Refining a nanobody against an mRNA interferase

The target, an mRNA interferase: MDFPKRGEIWLVSLEPTLGREIGKTRPALVISNDLNNQYAGTITVLLITSKTEKIYPFETFISGEESGLPRDSKIKSNQIRTVDKRRLVKYLARISEEKLKQVERAILIHLGIEC

The starting nanobody: EVQLVESGGGVVQPGGSLRLSCAASGFTFGEYPMYWYRQAAGIERELIASINGDGIADYVDSVKGRFTISRDNSENTMYLQMNSLRAEDTGLYYCARLHIRLVNPEIDEYEFYDYWGQGTLVTVSS

Co-folded model of the target and the binder:
């Protein structure tokens, strides 16, 4: 019954694996709506990077404490991926509603959508 | 060394309450997100609740509104208050700490594994 939900940070396997071994993972934020997340086989995510030297308007800072990552990071609203739901291999955290609104704003900026 | 010790399990009637504790040692407790999992017989462990270093909690749908996770960083202890217990809540309850390490910053590659306690048994029966 449980499924990845909008606003959750997961470690995602972004490379094909052969057999049972988990390959490389990287963190991502689930941004697709929960109807999709429940019933579809794919989920849309934004990639997260530890490279925080510059934070552009289409990026959102997140502390390691909130994200569950060992370093402060940023959520890249310009790095949108649709992935097979089975590639979400480890739940880390759910971000606050305030942070999610910041991310949504960054998505609109990236996509050139006026609000 | 990382050690996690669960306690507070027992036998309770449906509709009852229990409070589980997880005593932690061997790491800087307040910096890490902590997790409760449960395992019913013949089933894989399932995540049921999490709490991050800032105290923000999350729950799976089956326990939302009935269970409350909390932490006391001064006592290095995490708690799970379980109310309105049901027969399907019967199982072995584990606390966990996630270890996660950045292994390749060029591609943001991480590795992870969990530290587990031995578990505490909760039985909900009439």
């Amino acid at each position: 019954m449980d499924f990845p939900k909008r606003g959750e940070i997961w470690l995602v396997s972004l490379e094909p694996t052969l057999g049972r071994e988990i390959g490389k993972t990287r963190p991502a934020l689930v941004i697709s709506n929960d109807l999709n997340n429940q019933y579809a086989g794919t989920i849309t995510v934004l990639l997260i990077t530890s490279k925080t030297e510059k934070i552009y308007p289409f990026e959102t800072f997140i502390s390691g404490e909130e994200s569950g990552l060992p370093r402060d990071s940023k959520i890249k609203s310009n790095q949108i991926r649709t992935v097979d739901k089975r590639r979400l291999v480890k739940y880390l955290a759910r971000i606050s509603e305030e942070k999610l609104k910041q991310v949504e704003r960054a998505i609109l900026i990236h996509l050139g959508i006026e609000c | 060394e990382v050690q996690l010790v669960e306690s507070g399990g027992g036998v309770v009637q449906p509709g009852g309450s229990l409070r589980l504790s997880c005593a932690a040692s061997g790491f800087t407790f307040g910096e890490y997100p902590m997790y409760w999992y449960r395992q019913a017989a013949g089933i894989e462990r399932e995540l049921i609740a999490s709490i991050n270093g800032d105290g923000i909690a999350d729950y799976v749908d089956s326990v939302k509104g009935r269970f409350t996770i909390s932490r006391d960083n001064s006592e290095n202890t995490m708690y799970l208050q379980m109310n309105s217990l049901r027969a399907e809540d019967t199982g072995l309850y584990y606390c966990a700490r996630l270890h996660i390490r950045l292994v390749n910053p060029e591609i943001d590659e991480y590795e992870f594994y969990d530290y587990w306690g031995q578990g505490t048994l909760v039985t909900v029966s009439s």

The site centres on a largely nonpolar patch of the target formed by Leu11, Pro27, Leu69, Pro70, Val89 and Leu92. Around it lie the target's polar Arg26, Thr49, Ser50 and Lys51, its acidic Glu65 and Glu66, and a strand bearing Lys90, Tyr91 and Arg94. The nanobody meets this surface with its framework and its binding loops, CDR1 to CDR3. Residues are numbered sequentially along each chain, not by an antibody scheme.

All structures and binding outcomes here are computed predictions, not measurements. Each variant is built on and compared with the best design so far, called the reference. Mutations are always in the binder.

The first variant is Asp58Trp/Ile100Trp. Asp58 in CDR2 forms a salt bridge with target Arg94 and a hydrogen bond to Tyr91, while Ile100 in CDR3 rests on target Leu11, Pro70 and Leu92. With this pair included, the binder is predicted to fall far short of the reference. No reliable bound arrangement emerges. Lost polar bonds or excess bulk could each be responsible.

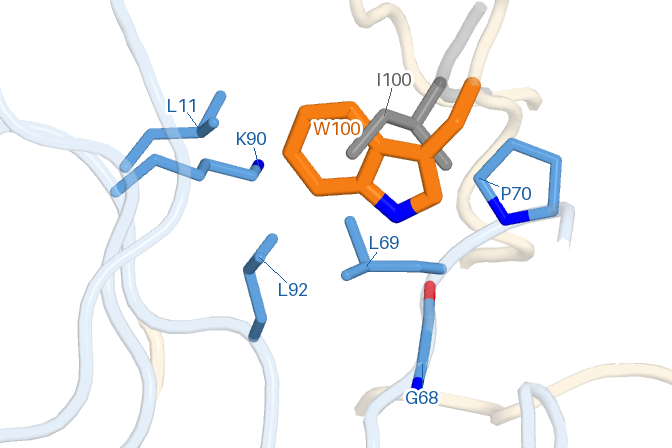
Ile100Trp near target Leu11, Pro70 and Leu92, with the old side chain gray, the new one orange and target residues blue. Throughout, dashed lines are the polar contacts of just the one model drawn; the discussion ignores those that don't recur across predictions.

Asp58Glu/Asp108Tyr lengthens the partner of target Arg94 and replaces Asp108 in CDR3, which forms a salt bridge with target Arg26 and hydrogen bonds to Thr49 and Ser50. Against the target, this makes for a worse predicted binder. Both new side chains stay in contact but lose their salt bridges and hydrogen bonds, and the backbone of binder Glu106 releases target Lys51. Contact alone seems a poor substitute for well-placed carboxylates.

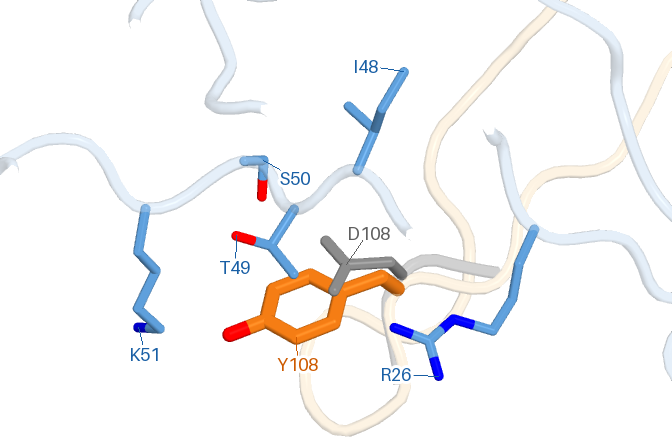
Asp108Tyr beside target Arg26, Thr49, Ser50 and Lys51.

Leu102Ala/Asp108Tyr combines the same tyrosine with a shortening of CDR3 Leu102, which lies against target Arg71. Predicted affinity relative to the reference falls. Ala102 hardly reaches that arginine, and Tyr108 leans on target Arg26 and Thr49 without the aspartate's polar bonds. Suspicion falls on the mutation shared with the previous variant, although neither isolates it.

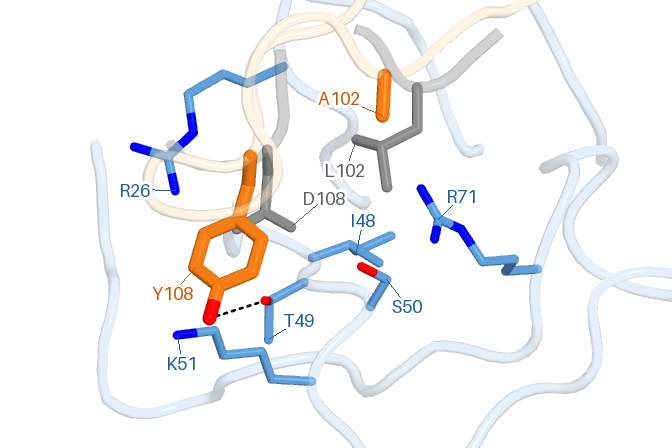
Leu102Ala/Asp108Tyr with target Arg26, Thr49, Ser50 and Arg71.

In Tyr35Leu/Glu109Thr, the original CDR1 tyrosine grazes target Tyr91 and Leu92, and the CDR3 glutamate lies against target Lys24. Predicted affinity goes down. Leu35 only brushes target Lys90, Thr109 meets target Leu14, and binder Ile100 leaves target Leu11. The smaller side chains may disturb packing nearby, but their effects cannot be separated.

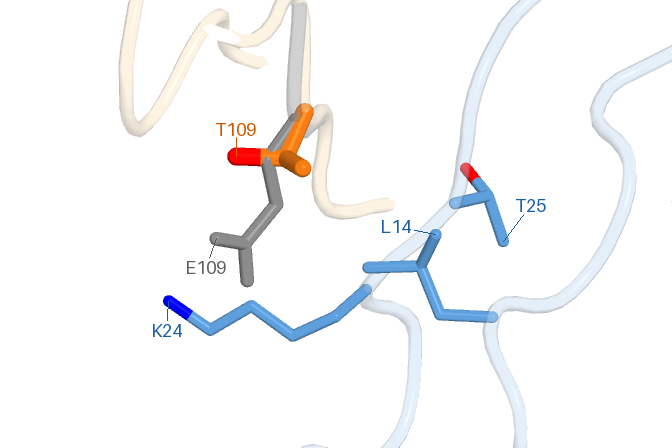
Glu109Thr near target Leu14, Lys24 and Thr25.

Asp108Trp changes only the aspartate that bonds to target Arg26, Thr49 and Ser50. Compared with the reference, it ranks lower for predicted binding. The indole lies on target Thr49, Ser50 and Lys51, and CDR1 gains some contact, but the salt bridge and hydrogen bonds are gone. This single mutation suggests that a small acid suits this polar spot better than an aromatic ring.

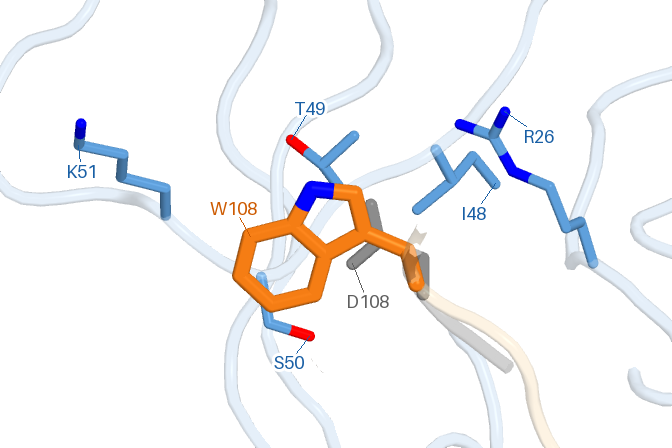
Asp108Trp with target Arg26, Thr49, Ser50 and Lys51.

Asn52Glu alters a CDR2 residue that only skims target Glu65. The predicted result is a large loss of binding relative to the reference. Glu52 finds no lasting partner, and framework residues Tyr37 and Leu47 lose their contacts with target Lys90 and Tyr91, respectively. A negative charge near target Glu65 and Glu66 plausibly causes repulsion that shifts the whole binder.

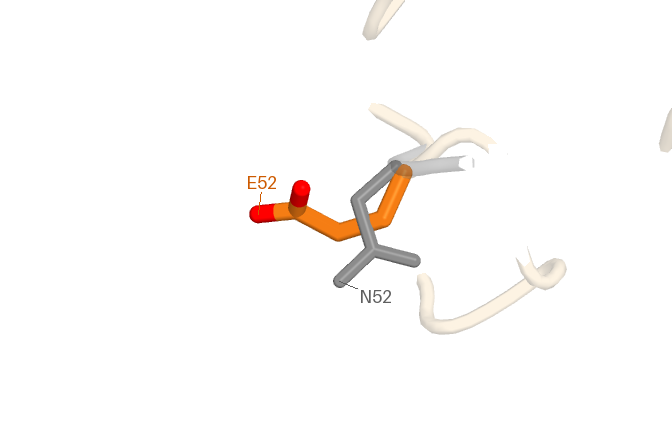
Asn52Glu, with the old binder laid onto the new pose and no target residue close enough to draw.

Pro33Gly/Tyr110Trp replaces a CDR1 proline that has no persistent target contact and a CDR3 tyrosine that sits on target Pro27, Leu69 and Pro70 while its backbone bonds to Thr25. As long as both mutations are included, the binder is expected to underperform the reference. Trp110 keeps those contacts and adds target Arg71, and Gly33 remains unengaged, so the contacts do not explain the loss. Added loop flexibility from glycine is one possibility.

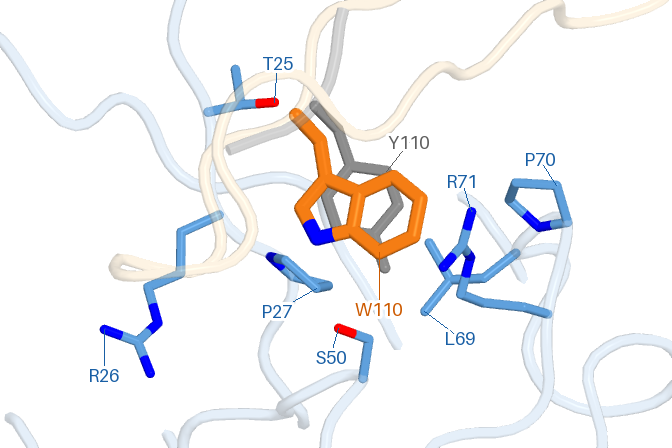
Tyr110Trp among target Thr25, Pro27, Leu69, Pro70 and Arg71.

Glu106Asp/Ile107Tyr changes neighbours in CDR3. Glu106 bonds through its backbone to target Lys51, and Ile107 just reaches target Arg26. The pair makes for an essentially unchanged binder in the prediction. Asp106 keeps the backbone bond, and Tyr107 adds one to target Arg26. These side chains may have some latitude because the main chain does the bonding. Neither mutation is carried forward.

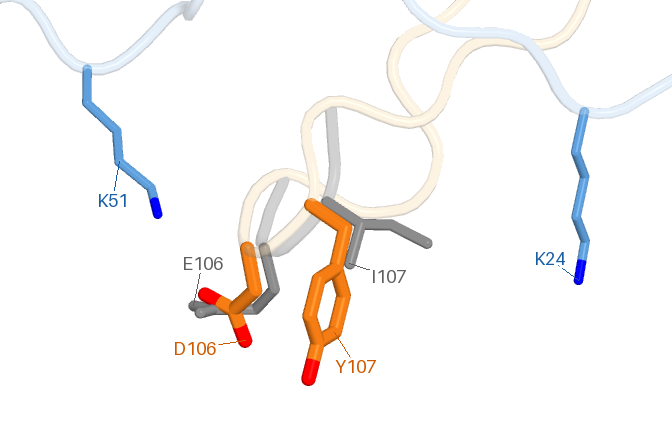
Glu106Asp/Ile107Tyr with target Lys24 and Lys51.

Tyr35Gly removes the CDR1 ring that lightly touches target Tyr91 and Leu92. For this variant, modelled affinity falls steeply, and no dependable complex is found. Such light contact hardly explains so large an effect. The ring may support neighbouring binder residues, which would also fit the loss with the earlier leucine variant.

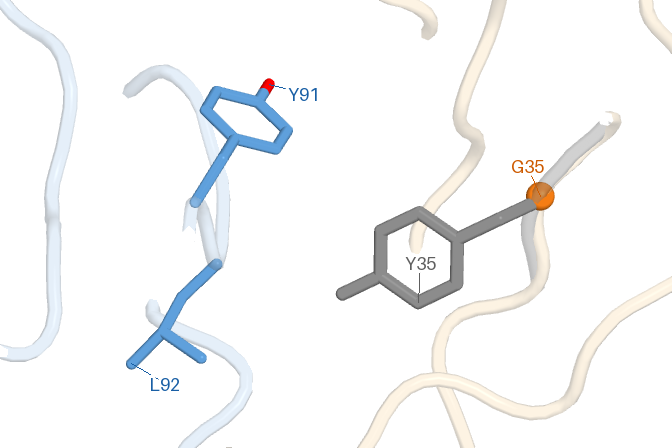
Tyr35Gly laid onto the earlier design's pose, beside target Tyr91 and Leu92.

Ile100Val trims one carbon from the CDR3 side chain resting on target Leu11, Pro70 and Leu92. Predicted affinity goes up. Of these partners Val100 keeps only Pro70, but contacts appear elsewhere: binder Pro33 meets target Gly68, binder Asn52 bonds to the backbone of target Glu66, and binder Gly53 pairs backbone to backbone with target Glu65. A smaller residue may let CDR1 and CDR2 settle closer, consistent with the poor showing of the variant containing Trp100. This design becomes the reference.

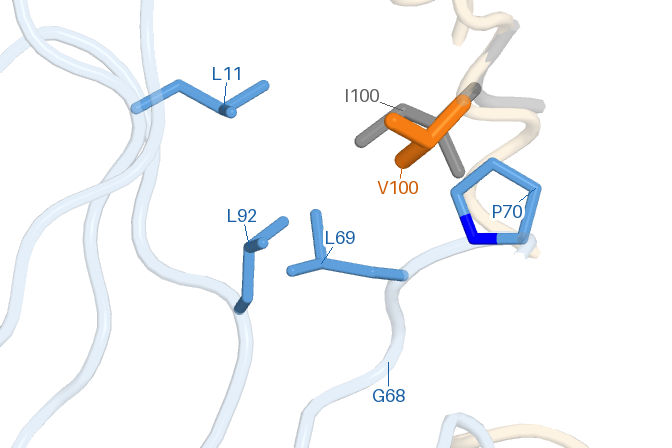
Ile100Val near target Leu11, Gly68, Pro70 and Leu92.

Asp58Phe/Leu98Pro replaces the aspartate bonded to target Tyr91 and Arg94, along with a CDR3 leucine that now lies on target Lys90 and Leu92. Set against the new reference, it ranks lower for predicted binding. Phe58 touches target Tyr91 but makes no polar bonds, and Pro98 has no stable contact. The lost salt bridge, the lost leucine packing and proline's constraint on the backbone could all contribute.

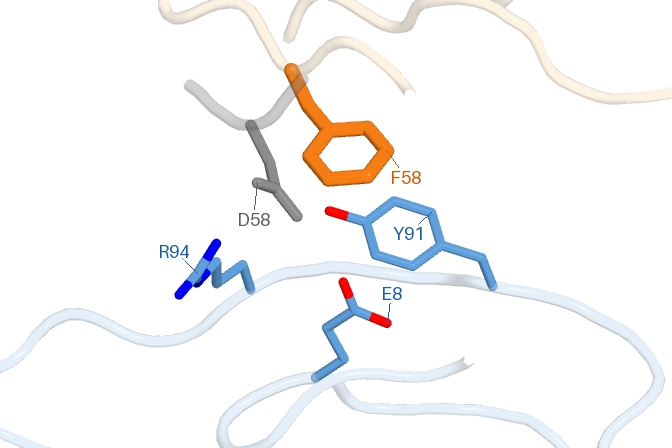
Asp58Phe with target Glu8, Tyr91 and Arg94.

Tyr110Asn/Phe112Tyr alters two CDR3 rings. Tyr110 covers target Pro27, Leu69 and Pro70, and Phe112 covers target Leu11, Val89 and Lys90. The computed result is a large loss of binding, with no trustworthy placement of the binder. Asparagine probably offers too little nonpolar surface, and the added hydroxyl at 112 may be costly to bury.

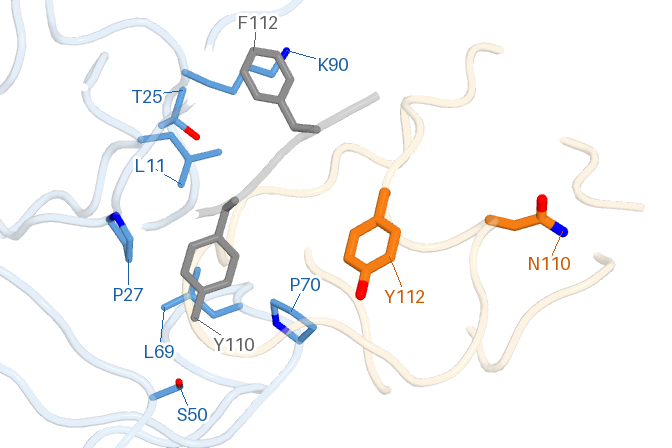
Tyr110Asn/Phe112Tyr laid onto the earlier design's pose, with target Leu11, Pro27, Leu69, Pro70 and Lys90.

Leu102Arg/Asp108Ile changes the leucine beside target Arg71 and the aspartate paired with target Arg26. With both included, the binder is expected to trail the reference by a wide margin. Its position on the target is uncertain, but the chemistry suggests two causes: Arg102 would bring like charges together, and Ile108 cannot form the aspartate's polar bonds.

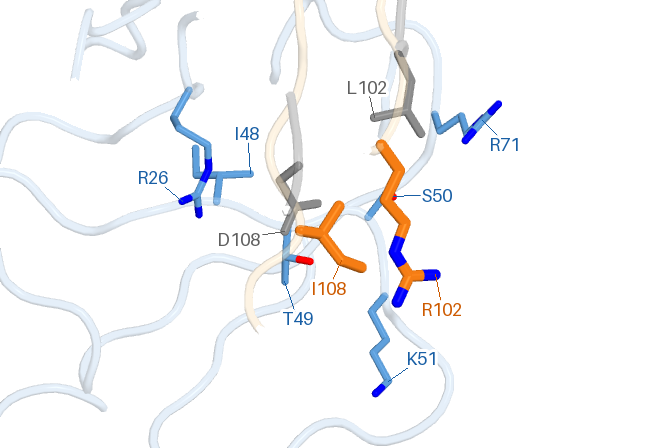
Leu102Arg/Asp108Ile with target Arg26, Thr49, Ser50 and Arg71.

Asn52Ala/Phe112Gln removes the amide now bonded to the backbone of target Glu66 and the ring on target Leu11, Val89 and Lys90. This makes for a far worse predicted binder, and no convincing complex results. Losing a hydrogen bond and putting a polar group on a nonpolar patch are both plausible causes.

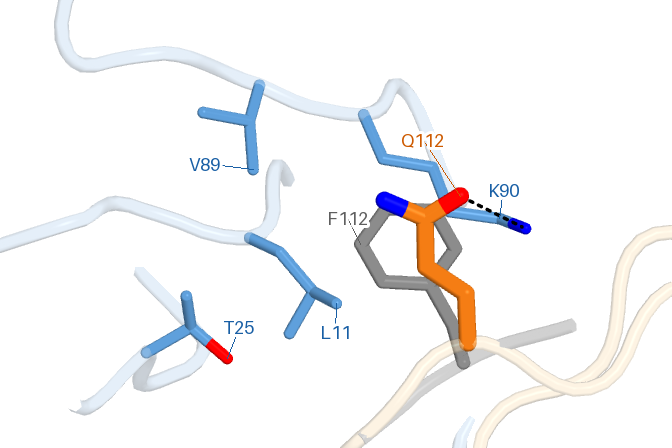
Phe112Gln near target Leu11, Thr25, Val89 and Lys90.

Ile107Arg/Phe112Leu exchanges the same ring for an aliphatic side chain and changes the isoleucine at the edge of target Arg26. Predicted affinity relative to the reference falls sharply, again without a well-defined complex. Leucine may not fill the space of a flat ring, although repulsion between Arg107 and target Arg26 could also be responsible.

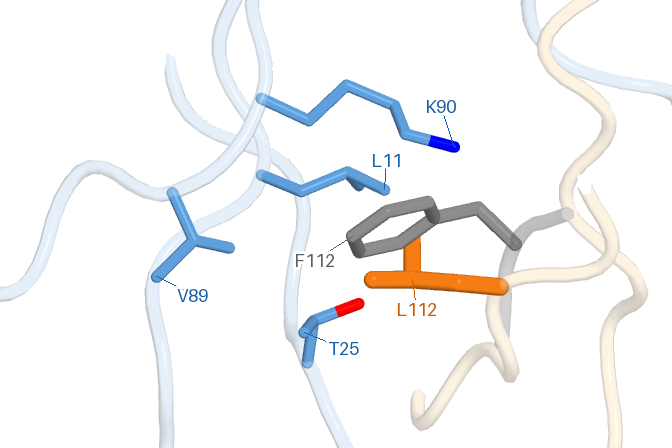
Phe112Leu near target Leu11, Thr25, Val89 and Lys90.

Glu109Arg reverses the charge of a CDR3 residue that lies against target Leu14 and Lys24 in the reference. Predicted affinity stays about the same. Arg109 still rests on the lysine, which suggests that this contact depends more on the hydrocarbon part of the side chain than on charge. The reference is retained.

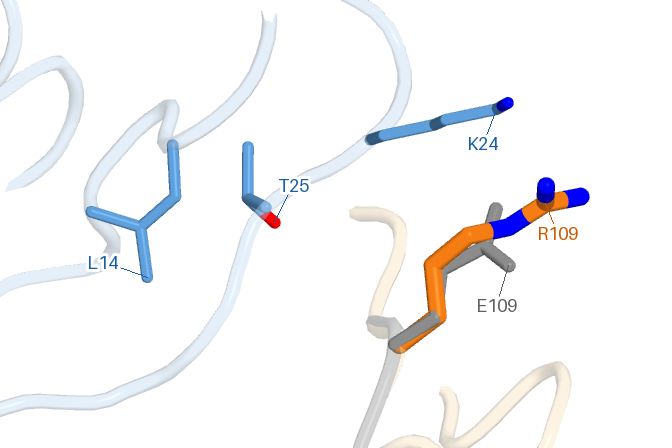
Glu109Arg beside target Leu14, Lys24 and Thr25.

Glu31Lys/Glu109Trp changes that same neighbour of target Leu14 and Lys24, together with a CDR1 glutamate that grazes target Gly64 and Glu65. Compared with the reference, it ranks higher for predicted binding. Trp109 lies against target Lys24, while Lys31 only brushes target Glu65. The indole may give the lysine a broader surface to rest on, and the charge reversal at 31 may suit the acidic patch, but neither can be credited alone. Both mutations are kept.

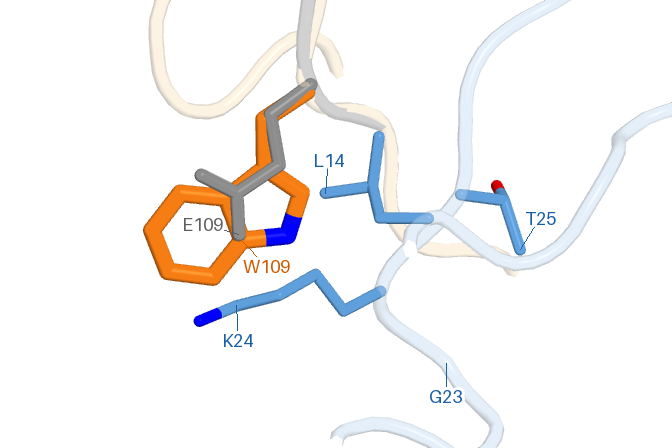
Glu109Trp beside target Leu14, Gly23, Lys24 and Thr25.

The best design overall is therefore Glu31Lys/Ile100Val/Glu109Trp. It is predicted to bind far better than the starting nanobody, and its interface is modelled with confidence.

Its sequence: EVQLVESGGGVVQPGGSLRLSCAASGFTFGKYPMYWYRQAAGIERELIASINGDGIADYVDSVKGRFTISRDNSENTMYLQMNSLRAEDTGLYYCARLHVRLVNPEIDWYEFYDYWGQGTLVTVSS

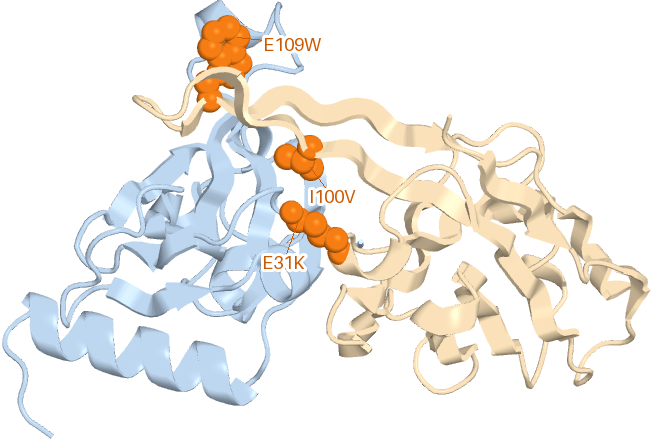
The whole final complex, with the target pale blue, the binder pale orange and the side chains of Glu31Lys/Ile100Val/Glu109Trp as orange spheres.

The predictions favor a binder whose CDR3 covers the target's nonpolar patch with side chains of well-matched size. Tyr110 lies over target Pro27, Leu69 and Pro70 and pairs its backbone with Thr25, while Phe112 covers target Leu11, Val89 and Lys90. Leucines at binder positions 98 and 102 add packing. Every variant that changed one of these four fared worse, though always with a second mutation present. At binder position 100, the compact valine is preferred to isoleucine.

Around the patch, the predictions favor short acids facing the target's arginines: Asp108 for Arg26 and, on the evidence of paired mutations only, Asp58 for Arg94. Near target Glu65 and Glu66 they favor the binder's neutral, hydrogen-bonding Asn52, and beside target Tyr91 and Leu92 they favor its Tyr35. Binder positions 106, 107 and 109 allow some variation, and Trp109 together with Lys31 improves predicted binding. The changes to avoid are an acid at 52, loss of the ring at 35, hydrophobic replacements for the two aspartates and, less certainly, added bulk at 100 or smaller or more polar residues at 110 and 112.